How does a binder get a grip on a surface that is part sheet and part loop, with charged and oily side chains mixed together? That was the problem posed by our target, a beta-lactamase-inhibitor-like PepSY-like domain-containing protein from Chitinophagaceae. Covering nonpolar groups is generally favorable, but a polar group stripped of its water needs a new partner.

The target sequence, possibly one domain of the protein, was: MKNVILTCIASLVVVAQLSAQQTGRPVITDNLQSMQMNALPVSKIHVKAMRDFLKRDKPAANAEWMIVENGFVVKYTDKNNSHCRSVYNSRGQFSYTIKQYYESNMPRDVRGMVKSQYYDFTITLVEEIITPLRPLVYVVHLEDANTLKNIRISDREMEVKDEYKRNWPK

The binder, a nanobody, began as: EVQLVESGGGLVQPGGSLRLSCAASDYSILLYRRGWYRQAPGKGREFVAAISPSGYTDYADSVKGRFTISRDNSKNTVYLQMNSLRAEDTAVYYCAALGPSGRVEDYWGQGTQVTVSS

Predicted starting complex, target first:
């Protein structure tokens, strides 16, 4: 499970943490925001992350920033209509971006690799993971009538990271 | 935190129809299986219907042929079309987003009341 967690963390746990942070921690008051503005190092760190983001990606439209316990998260839609999240650490340094899209926007060679082995599976979602100084990682989510699979693709290598049977609590 | 917002419940006569909707506030659950459960007063929660991310469906025997589950991933919404309603369908209906593994938290809506009465 620990080795599977790294891929699941990128796809599932990170998404769950982002969702909880997105919905759960209200900024404490307008007075606290005023106090935060007077704490220039924190404000400068947030501006650093925002500047890096604009250099790294040119969003098609509105980007939504959230201050979270361990840094900053920005949600946006890129120019290809991918649902994207970029994460910055508490020092304003870029940690990673996850871009989510459907099979229709999947790179042709990546799709070919998956379908060559998993022809009978439906591709339900693709996650593209961008980390500094590392190759692109694709996590391809597959489904048939009984099985869900998560396939990791990086550097032209493909491996099954997770496999689950259909389980409906009845 | 992902929020599931249910709508479409209400009072209907036997033989009538209702359509329940469950919208999710965040696309983080696109990989989740989505479903409906119901709970009548004094009874345990009962599975009603489920739909996988790619559209595989499953139904409780008591609703097969009468209820249809569907999903619209572009709207992050799941629907339950309930036809030929019966008194025994009276319950609070909960939508759910069930994580793809046992280590990912499941999400539940607040419930919507469906009452089938003359």
């Amino acid at each position: 499970m620990k080795n599977v967690i790294l891929t699941c963390i990128a796809s599932l746990v990170v998404v769950a943490q982002l969702s909880a942070q997105q919905t759960g921690r209200p900024v404490i008051t307008d007075n606290l925001q005023s106090m935060q503005m007077n704490a220039l190092p924190v404000s400068k760190i947030h501006v650093k992350a925002m500047r890096d983001f604009l250099k790294r990606d040119k969003p098609a439209a509105n980007a939504e920033w959230m201050i979270v316990e361990n840094g900053f998260v920005v949600k946006y839609t890129d120019k290809n209509n991918s649902h994207c999240r970029s994460v910055y650490n508490s020092r304003g340094q870029f940690s990673y971006t996850i871009k989510q899209y459907y099979e229709s926007n999947m790179p042709r060679d990546v799709r070919g690799m998956v379908k060559s082995q998993y022809y009978d599976f439906t591709i339900t979602l693709v996650e593209e993971i961008i980390t500094p100084l590392r190759p692109l990682v694709y996590v391809v989510h597959l489904e048939d009538a009984n099985t869900l699979k998560n396939i990791r693709i990086s550097d032209r290598e493909m491996e099954v990271k997770d496999e689950y049977k259909r389980n409906w609590p009845k | 935190e992902v929020q599931l917002v249910e709508s479409g419940g209400g009072l209907v006569q036997p033989g009538g129809s209702l359509r329940l909707s469950c919208a999710a506030s965040d696309y983080s659950i696109l990989l989740y299986r989505r479903g409906w459960y119901r709970q009548a007063p004094g009874k345990g929660r009962e599975f009603v219907a489920a739909i996988s991310p790619s559209g595989y469906t499953d139904y409780a025997d008591s609703v097969k042929g009468r209820f249809t589950i569907s999903r619209d991933n572009s709207k992050n919404t799941v629907y339950l079309q309930m036809n030929s309603l019966r008194a025994e369908d009276t319950a609070v209906y909960y939508c759910a987003a069930l994580g793809p593994s046992g280590r990912v938290e499941d999400y539940w809506g607040q419930g919507t009341q469906v009452t089938v009465s003359s």

Nothing was measured in an assay: every structure and binding outcome here was a computed prediction. Residues were numbered sequentially along each chain, without an antibody numbering scheme. Each design was made from, and compared with, the best so far, which I'll call the parent sequence.

## Design 1: p.Ser101Trp

Let's begin in the binder's CDR3, where Ser101 rested against target Tyr164 and p.Ser101Trp introduced a large aromatic ring. Predicted affinity was about the same, and the parent sequence stayed. The variant could not be placed reliably, so there was no evidence that the two rings stacked.

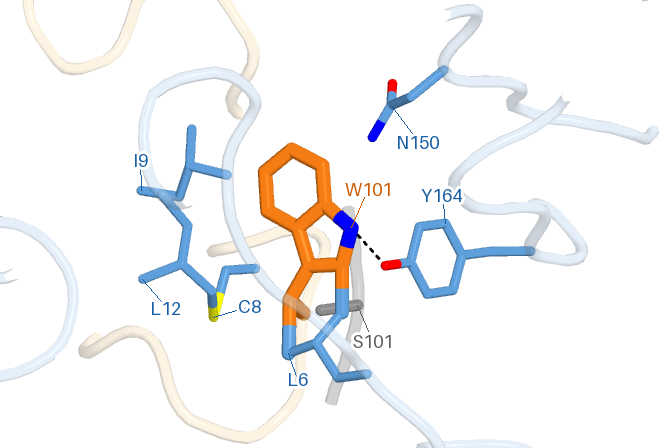
Here p.Ser101Trp appears with the old side chain gray, the new one orange, and target residues, including Asn150 and Tyr164, blue. Here and below, any dashes link polar atoms that lie close in one sampled model; the discussion ignores those that don't recur across predictions.

## Design 2: p.Pro53Leu

In CDR2, binder Pro53 lay against Thr124 on a target strand. The substitution p.Pro53Leu exchanged its ring for a longer, flexible side chain. The design ranked worse and was dropped. Its binding geometry was uncertain, but proline restricts the backbone and may have been holding this loop in shape.

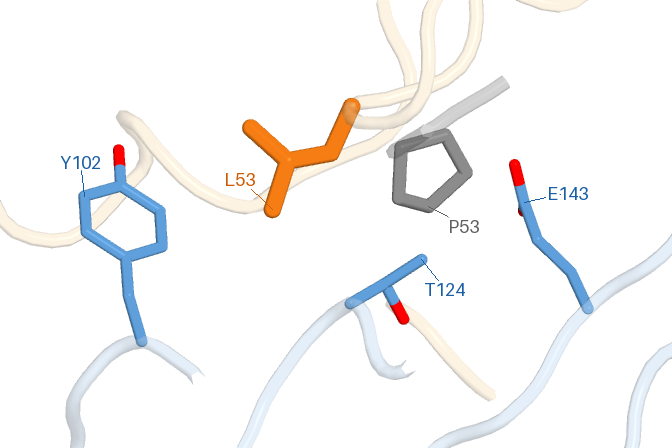
The substitution p.Pro53Leu is shown with target Tyr102, Thr124 and Glu143.

## Design 3: p.Leu98Gly

Binder Leu98, in CDR3, touched target Trp168 and Pro169, and p.Leu98Gly removed its side chain altogether. This was predicted to boost binding, and the design became the parent sequence. Gly98 made no lasting target contact, the binder shifted, and its Ser54 lost contact with target Thr122. Extra room or backbone freedom may have allowed a better overall fit.

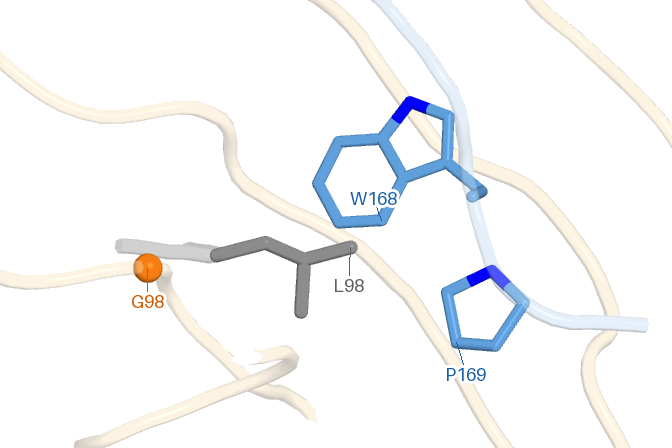
Target Trp168 and Pro169 are drawn beside p.Leu98Gly.

## Design 4: CDR1 and CDR2

Next came p.Leu30Met + p.Arg34Thr + p.Ala50Pro + p.Asp58Thr. In CDR1, Leu30 grazed target Tyr102 and Leu125, while Arg34 had no stable target partner. In CDR2, Ala50 and Asp58 both met target Trp168, and Asp58 formed a salt bridge with target Lys170.

Predicted affinity was far lower, and the set was discarded. No dependable complex emerged. Proline might have distorted the backbone beside the target's tryptophan, but no single substitution could be blamed.

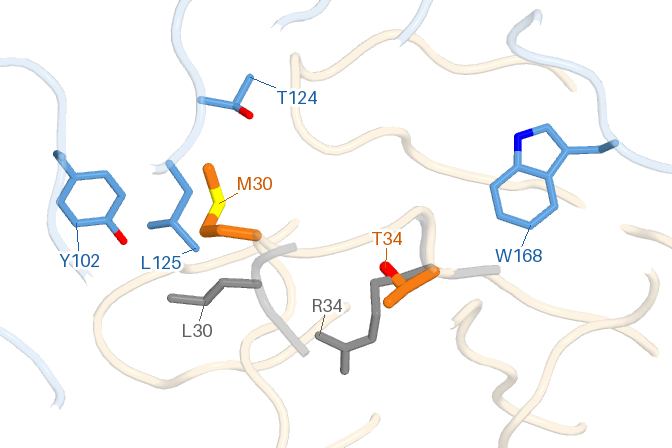
With the variant laid onto the earlier pose, p.Leu30Met + p.Arg34Thr appear with target Tyr102, Thr124, Leu125 and Trp168.

## Design 5: p.Asp58Tyr

Here p.Asp58Tyr alone replaced the CDR2 acid that adjoined target Trp168 and paired with target Lys170. The design ranked far worse, leaving the parent sequence in place. Without a trustworthy structure, the cause remained open: the charge was gone, but a rigid, bulky ring may simply have fitted poorly there.

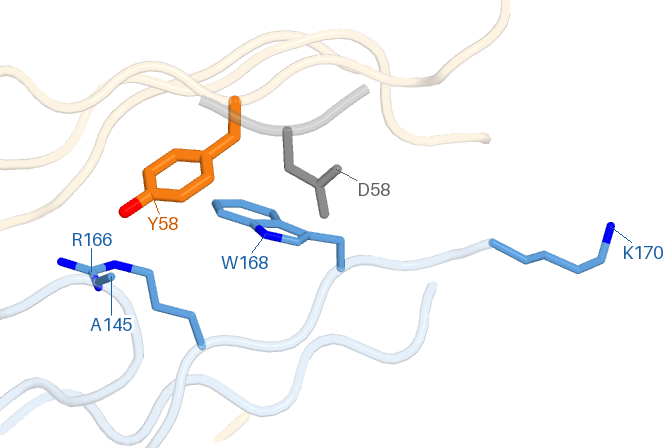
This view shows p.Asp58Tyr with target Ala145, Arg166, Trp168 and Lys170.

## Design 6: p.Pro53Ile

By now, binder Pro53 contacted both Thr124 and Leu148 of the target. The substitution p.Pro53Ile put a branched hydrophobic side chain there. It was predicted to diminish binding greatly and was not kept. The binder's placement was unresolved, but as with leucine, nonpolar character apparently could not stand in for proline's shape.

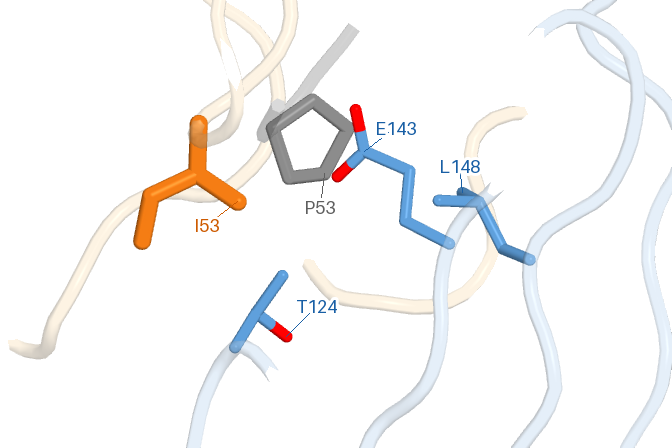
Target Thr124, Glu143 and Leu148 accompany p.Pro53Ile.

## Design 7: Across the CDRs

This design combined p.Leu31His + p.Pro53Tyr + p.Tyr56Ile + p.Glu105Tyr. In CDR1, Leu31 sat against target Leu125, Glu127 and His141. In CDR2, Pro53 met target Thr124 and Leu148, while Tyr56 lay along target Glu143, Asp144, Ala145 and Arg166, hydrogen bonding to the Ala145 backbone. Glu105 in CDR3 had no persistent target contact.

The combination ranked far worse and was set aside. It yielded no reliable pose. Disturbing several well-seated side chains probably cost too much, although their shares could not be separated.

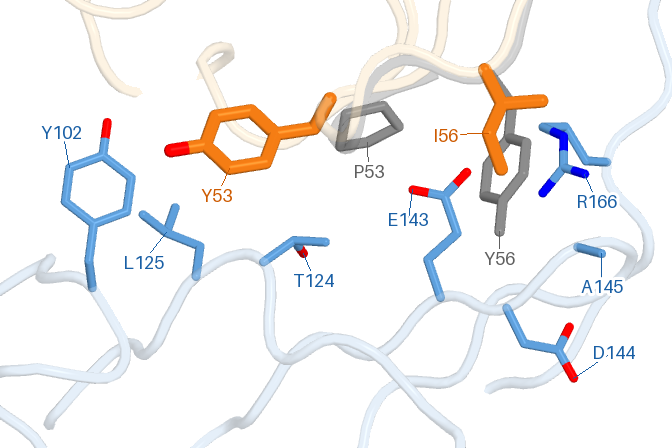
The substitutions p.Tyr56Ile + p.Pro53Tyr are laid onto the earlier pose, with target residues including Thr124, Glu143, Ala145 and Arg166.

## Design 8: p.Val104Ile

Binder Val104, in CDR3, did not consistently touch the target, and p.Val104Ile lengthened it by one carbon. Predicted affinity was lower, so valine stayed. Ile104 brushed target Trp168, the binder moved, and its Asp58 gained a salt bridge to target Arg166. Those added contacts did not explain the loss.

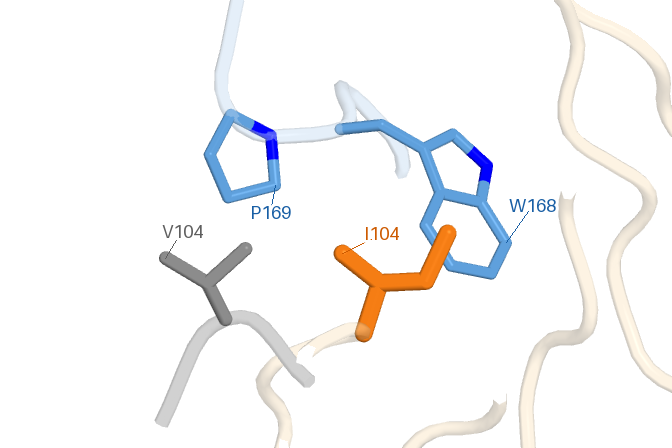
With the old binder laid onto the new pose, p.Val104Ile appears with target Trp168 and Pro169.

## Design 9: p.Pro53Glu

Back in CDR2, p.Pro53Glu put an acid where proline had met target Thr124 and Leu148. It ranked far worse, and proline was retained. No geometry could be assigned with confidence. Repulsion from target Glu143 may have contributed, but losing proline's compact, constraining ring was the explanation that fitted every replacement.

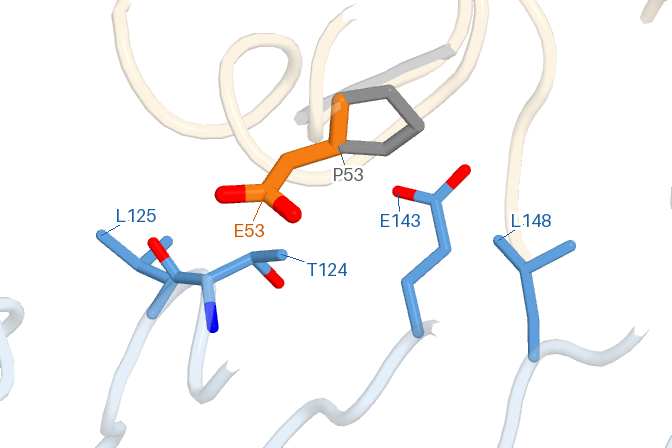
The p.Pro53Glu variant is laid onto the earlier pose, with target Thr124, Leu125, Glu143 and Leu148.

## Design 10: p.Gly99Ser

Binder Gly99 followed Gly98 in CDR3 and had no regular contact with the target. The substitution p.Gly99Ser gave it a small polar side chain. Predicted affinity was far higher, and this became the parent sequence, carrying Gly98 and Ser99.

Ser99 itself still had no steady partner on the target, but the binder resettled. Its Leu30 now pressed against target Leu125, its Arg33 hydrogen bonded to the backbone of target Asn167, and its framework Phe47 reached target Pro169. Binder Pro53 meanwhile let go of target Leu148. Serine probably acted indirectly, by narrowing the shapes available to a flexible loop.

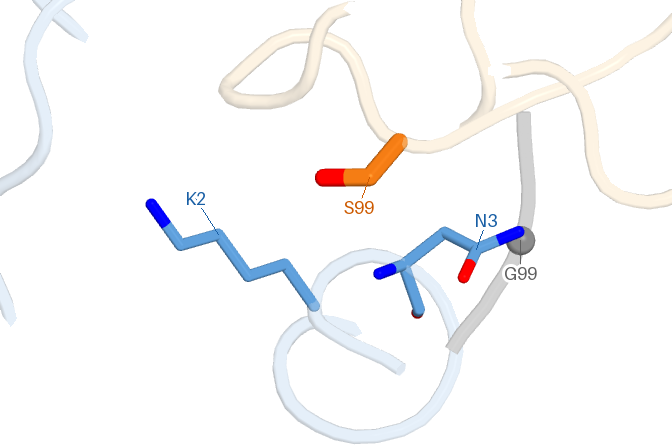
The old binder is laid onto the new pose to show p.Gly99Ser, with target Lys2 and Asn3.

## Design 11: p.Arg33Ile

Besides bonding to the backbone of target Asn167, Arg33 in CDR1 leaned on target Trp168 and Pro169. The substitution p.Arg33Ile made it shorter and nonpolar. This was predicted to diminish binding, and the parent sequence stood.

Ile33 touched target Arg166 and Trp168 without the hydrogen bond. In a shifted pose, binder Arg103 lost its hold on target Asn167, and binder Phe47 left target Pro169. Binder Tyr37 gained a hydrogen bond to that proline's backbone, and binder Ser52 reached target Arg166. In this background, the looser attachment to target Asn167 plausibly outweighed those gains.

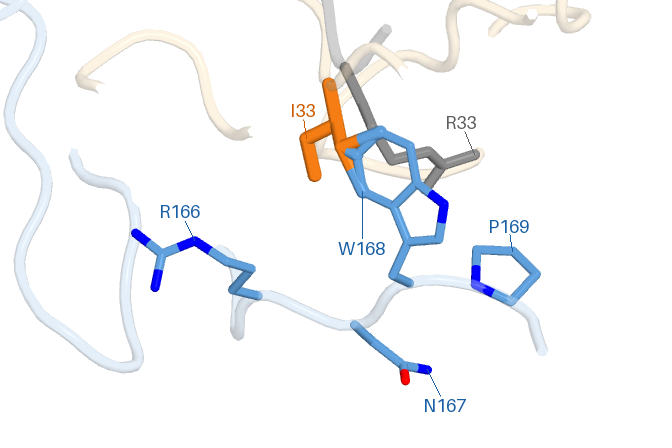
Target Arg166, Asn167, Trp168 and Pro169 are shown with p.Arg33Ile.

## Design 12: p.Val104Arg

Binder Val104 still lacked a stable target contact when p.Val104Arg introduced a long, positive side chain. The design ranked about level and was not adopted. Arginine found no lasting partner either, suggesting that this position offered little direct grip.

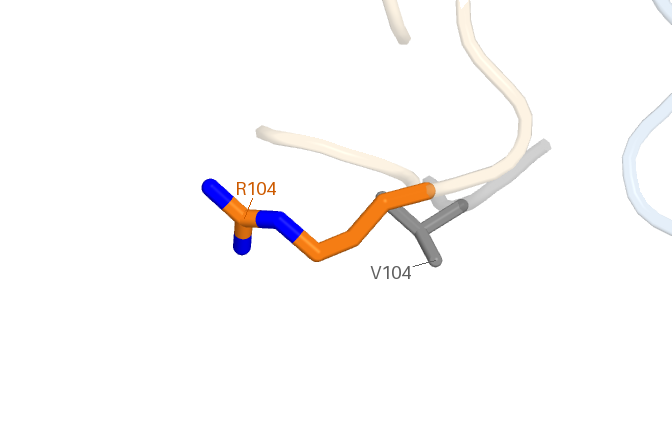
The substitution p.Val104Arg is shown with no target residue close enough to draw.

## Design 13: p.Asp58Lys

Now consider a charge reversal, p.Asp58Lys, at the CDR2 residue that touched target Trp168 and formed a salt bridge with target Lys170. Predicted affinity was essentially unchanged, and aspartate stayed. Lys58 kept the tryptophan contact and lost the bridge. The ion pair therefore seemed dispensable, which pointed to shape as tyrosine's earlier problem.

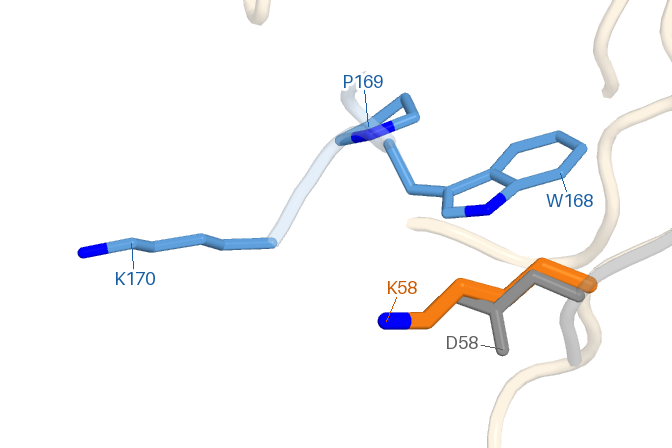
Here p.Asp58Lys is drawn with target Trp168, Pro169 and Lys170.

## Design 14: CDR1 and Ser54

The substitutions here were p.Ser28Thr + p.Leu30Val + p.Arg33Pro + p.Ser54Ala. In CDR1, Ser28 had no settled contact, Leu30 met target Leu125, and Arg33 engaged target Asn167 through Pro169. In CDR2, Ser54 touched target Thr122, Thr124 and Glu143, hydrogen bonding to that glutamate through both side chain and backbone.

The design ranked far worse and was dropped. Thr28 skimmed target Arg85 and Gln100, Val30 kept target Leu125, and Pro33 held only target Trp168. Ala54 retained target Thr122 and its backbone bond to target Glu143. As the binder shifted, its Asp26 lost a salt bridge to target Lys75, its Tyr56 left target Trp168, and its Pro100 lost a backbone bond to target Asn167. Proline may have deformed CDR1, though its effect was not isolated.

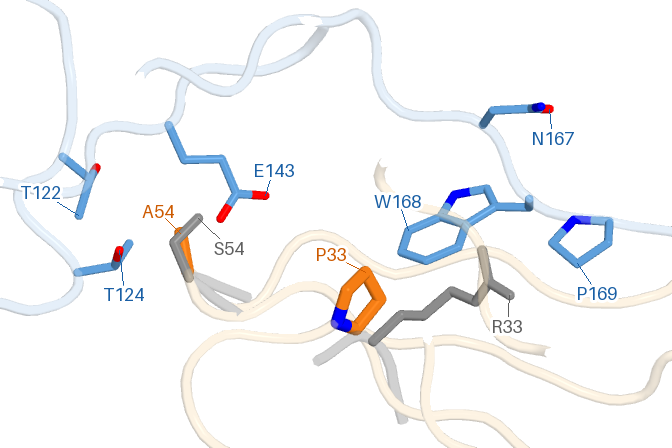
The substitutions p.Ser54Ala + p.Arg33Pro appear with target Thr122, Thr124, Glu143 and Asn167 through Pro169.

## Design 15: Across the CDRs

This design combined p.Arg33Ile + p.Ser54Ala + p.Ser101Thr + p.Glu105Met. Binder Arg33 engaged target Asn167 through Pro169, and binder Ser54 bonded to target Glu143. In CDR3, Ser101 touched target Tyr164 and bonded through its backbone to target Asn167, while Glu105 just reached target Pro169.

Together they were predicted to boost binding, and all were carried forward. Ile33 nestled against target Arg166, Trp168 and Pro169, Ala54 kept its backbone bond to target Glu143, and Thr101 stayed on target Tyr164. Met105 lay along target Pro169 and Lys170. The backbones of binder Met105 and Arg103 now hydrogen bonded to that of target Lys170, and binder Gly102 took over the backbone bond to target Asn167. Binder Tyr37 and Phe47 left target Pro169, and binder Asp58 lost its salt bridge.

Closer backbone pairing along CDR3 was a plausible reason for the gain. Since p.Arg33Ile alone had ranked worse, its companions apparently offset or altered its effect, but none could be credited individually.

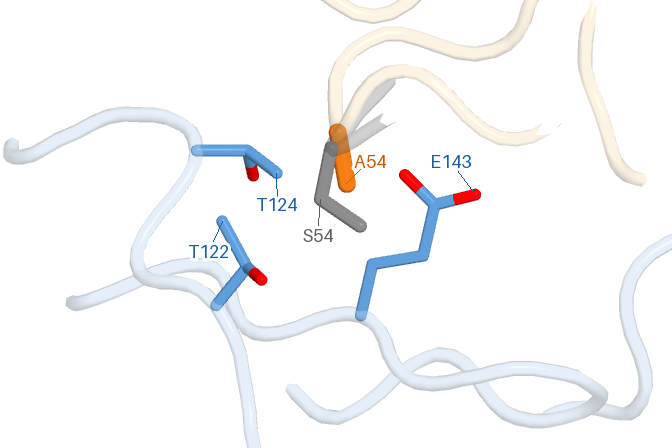
Target Thr122, Thr124 and Glu143 are drawn with p.Ser54Ala.

## What the predictions favored

Design 15 was the best overall. It carried p.Arg33Ile + p.Ser54Ala + p.Leu98Gly + p.Gly99Ser + p.Ser101Thr + p.Glu105Met, ranked far better than the start, and had a confidently predicted interface.

Its sequence was: EVQLVESGGGLVQPGGSLRLSCAASDYSILLYIRGWYRQAPGKGREFVAAISPAGYTDYADSVKGRFTISRDNSKNTVYLQMNSLRAEDTAVYYCAAGSPTGRVMDYWGQGTQVTVSS

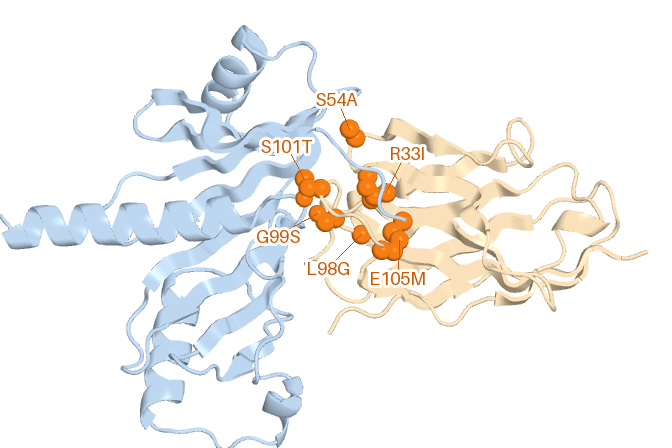
The whole final complex shows the target in pale blue, the binder in pale orange, and side chains that differ from the start as orange spheres.

So what did this target ask of a binder? In CDR1, the favored designs kept an acid at 26 for target Lys75, an aromatic ring at 27 for target His83, and leucines at 30 and 31 over target Leu125. In CDR2, they kept proline at 53 against target Thr124, hydrogen bonds from Ser52 and the backbone of 54 to target Glu143, and Tyr56 along the adjoining target loop. Of these, only position 53 was varied alone.

Around target Trp168, the predictions favored nonpolar contact from binder positions 33 and 50, with either aspartate or lysine tolerated at 58. They also favored small residues, Gly98 and Ser99, at the base of CDR3, and a loop whose backbone bonded to target Asn167 and Lys170, with binder Met105 alongside.

They argued against replacing binder Pro53, placing tyrosine at 58 or isoleucine at 104, and changing Arg33 to isoleucine on its own. Finally, both single substitutions that raised predicted affinity left residues with no steady target contact, so the positions that shaped the loop seemed to deserve as much attention as those that touched the target.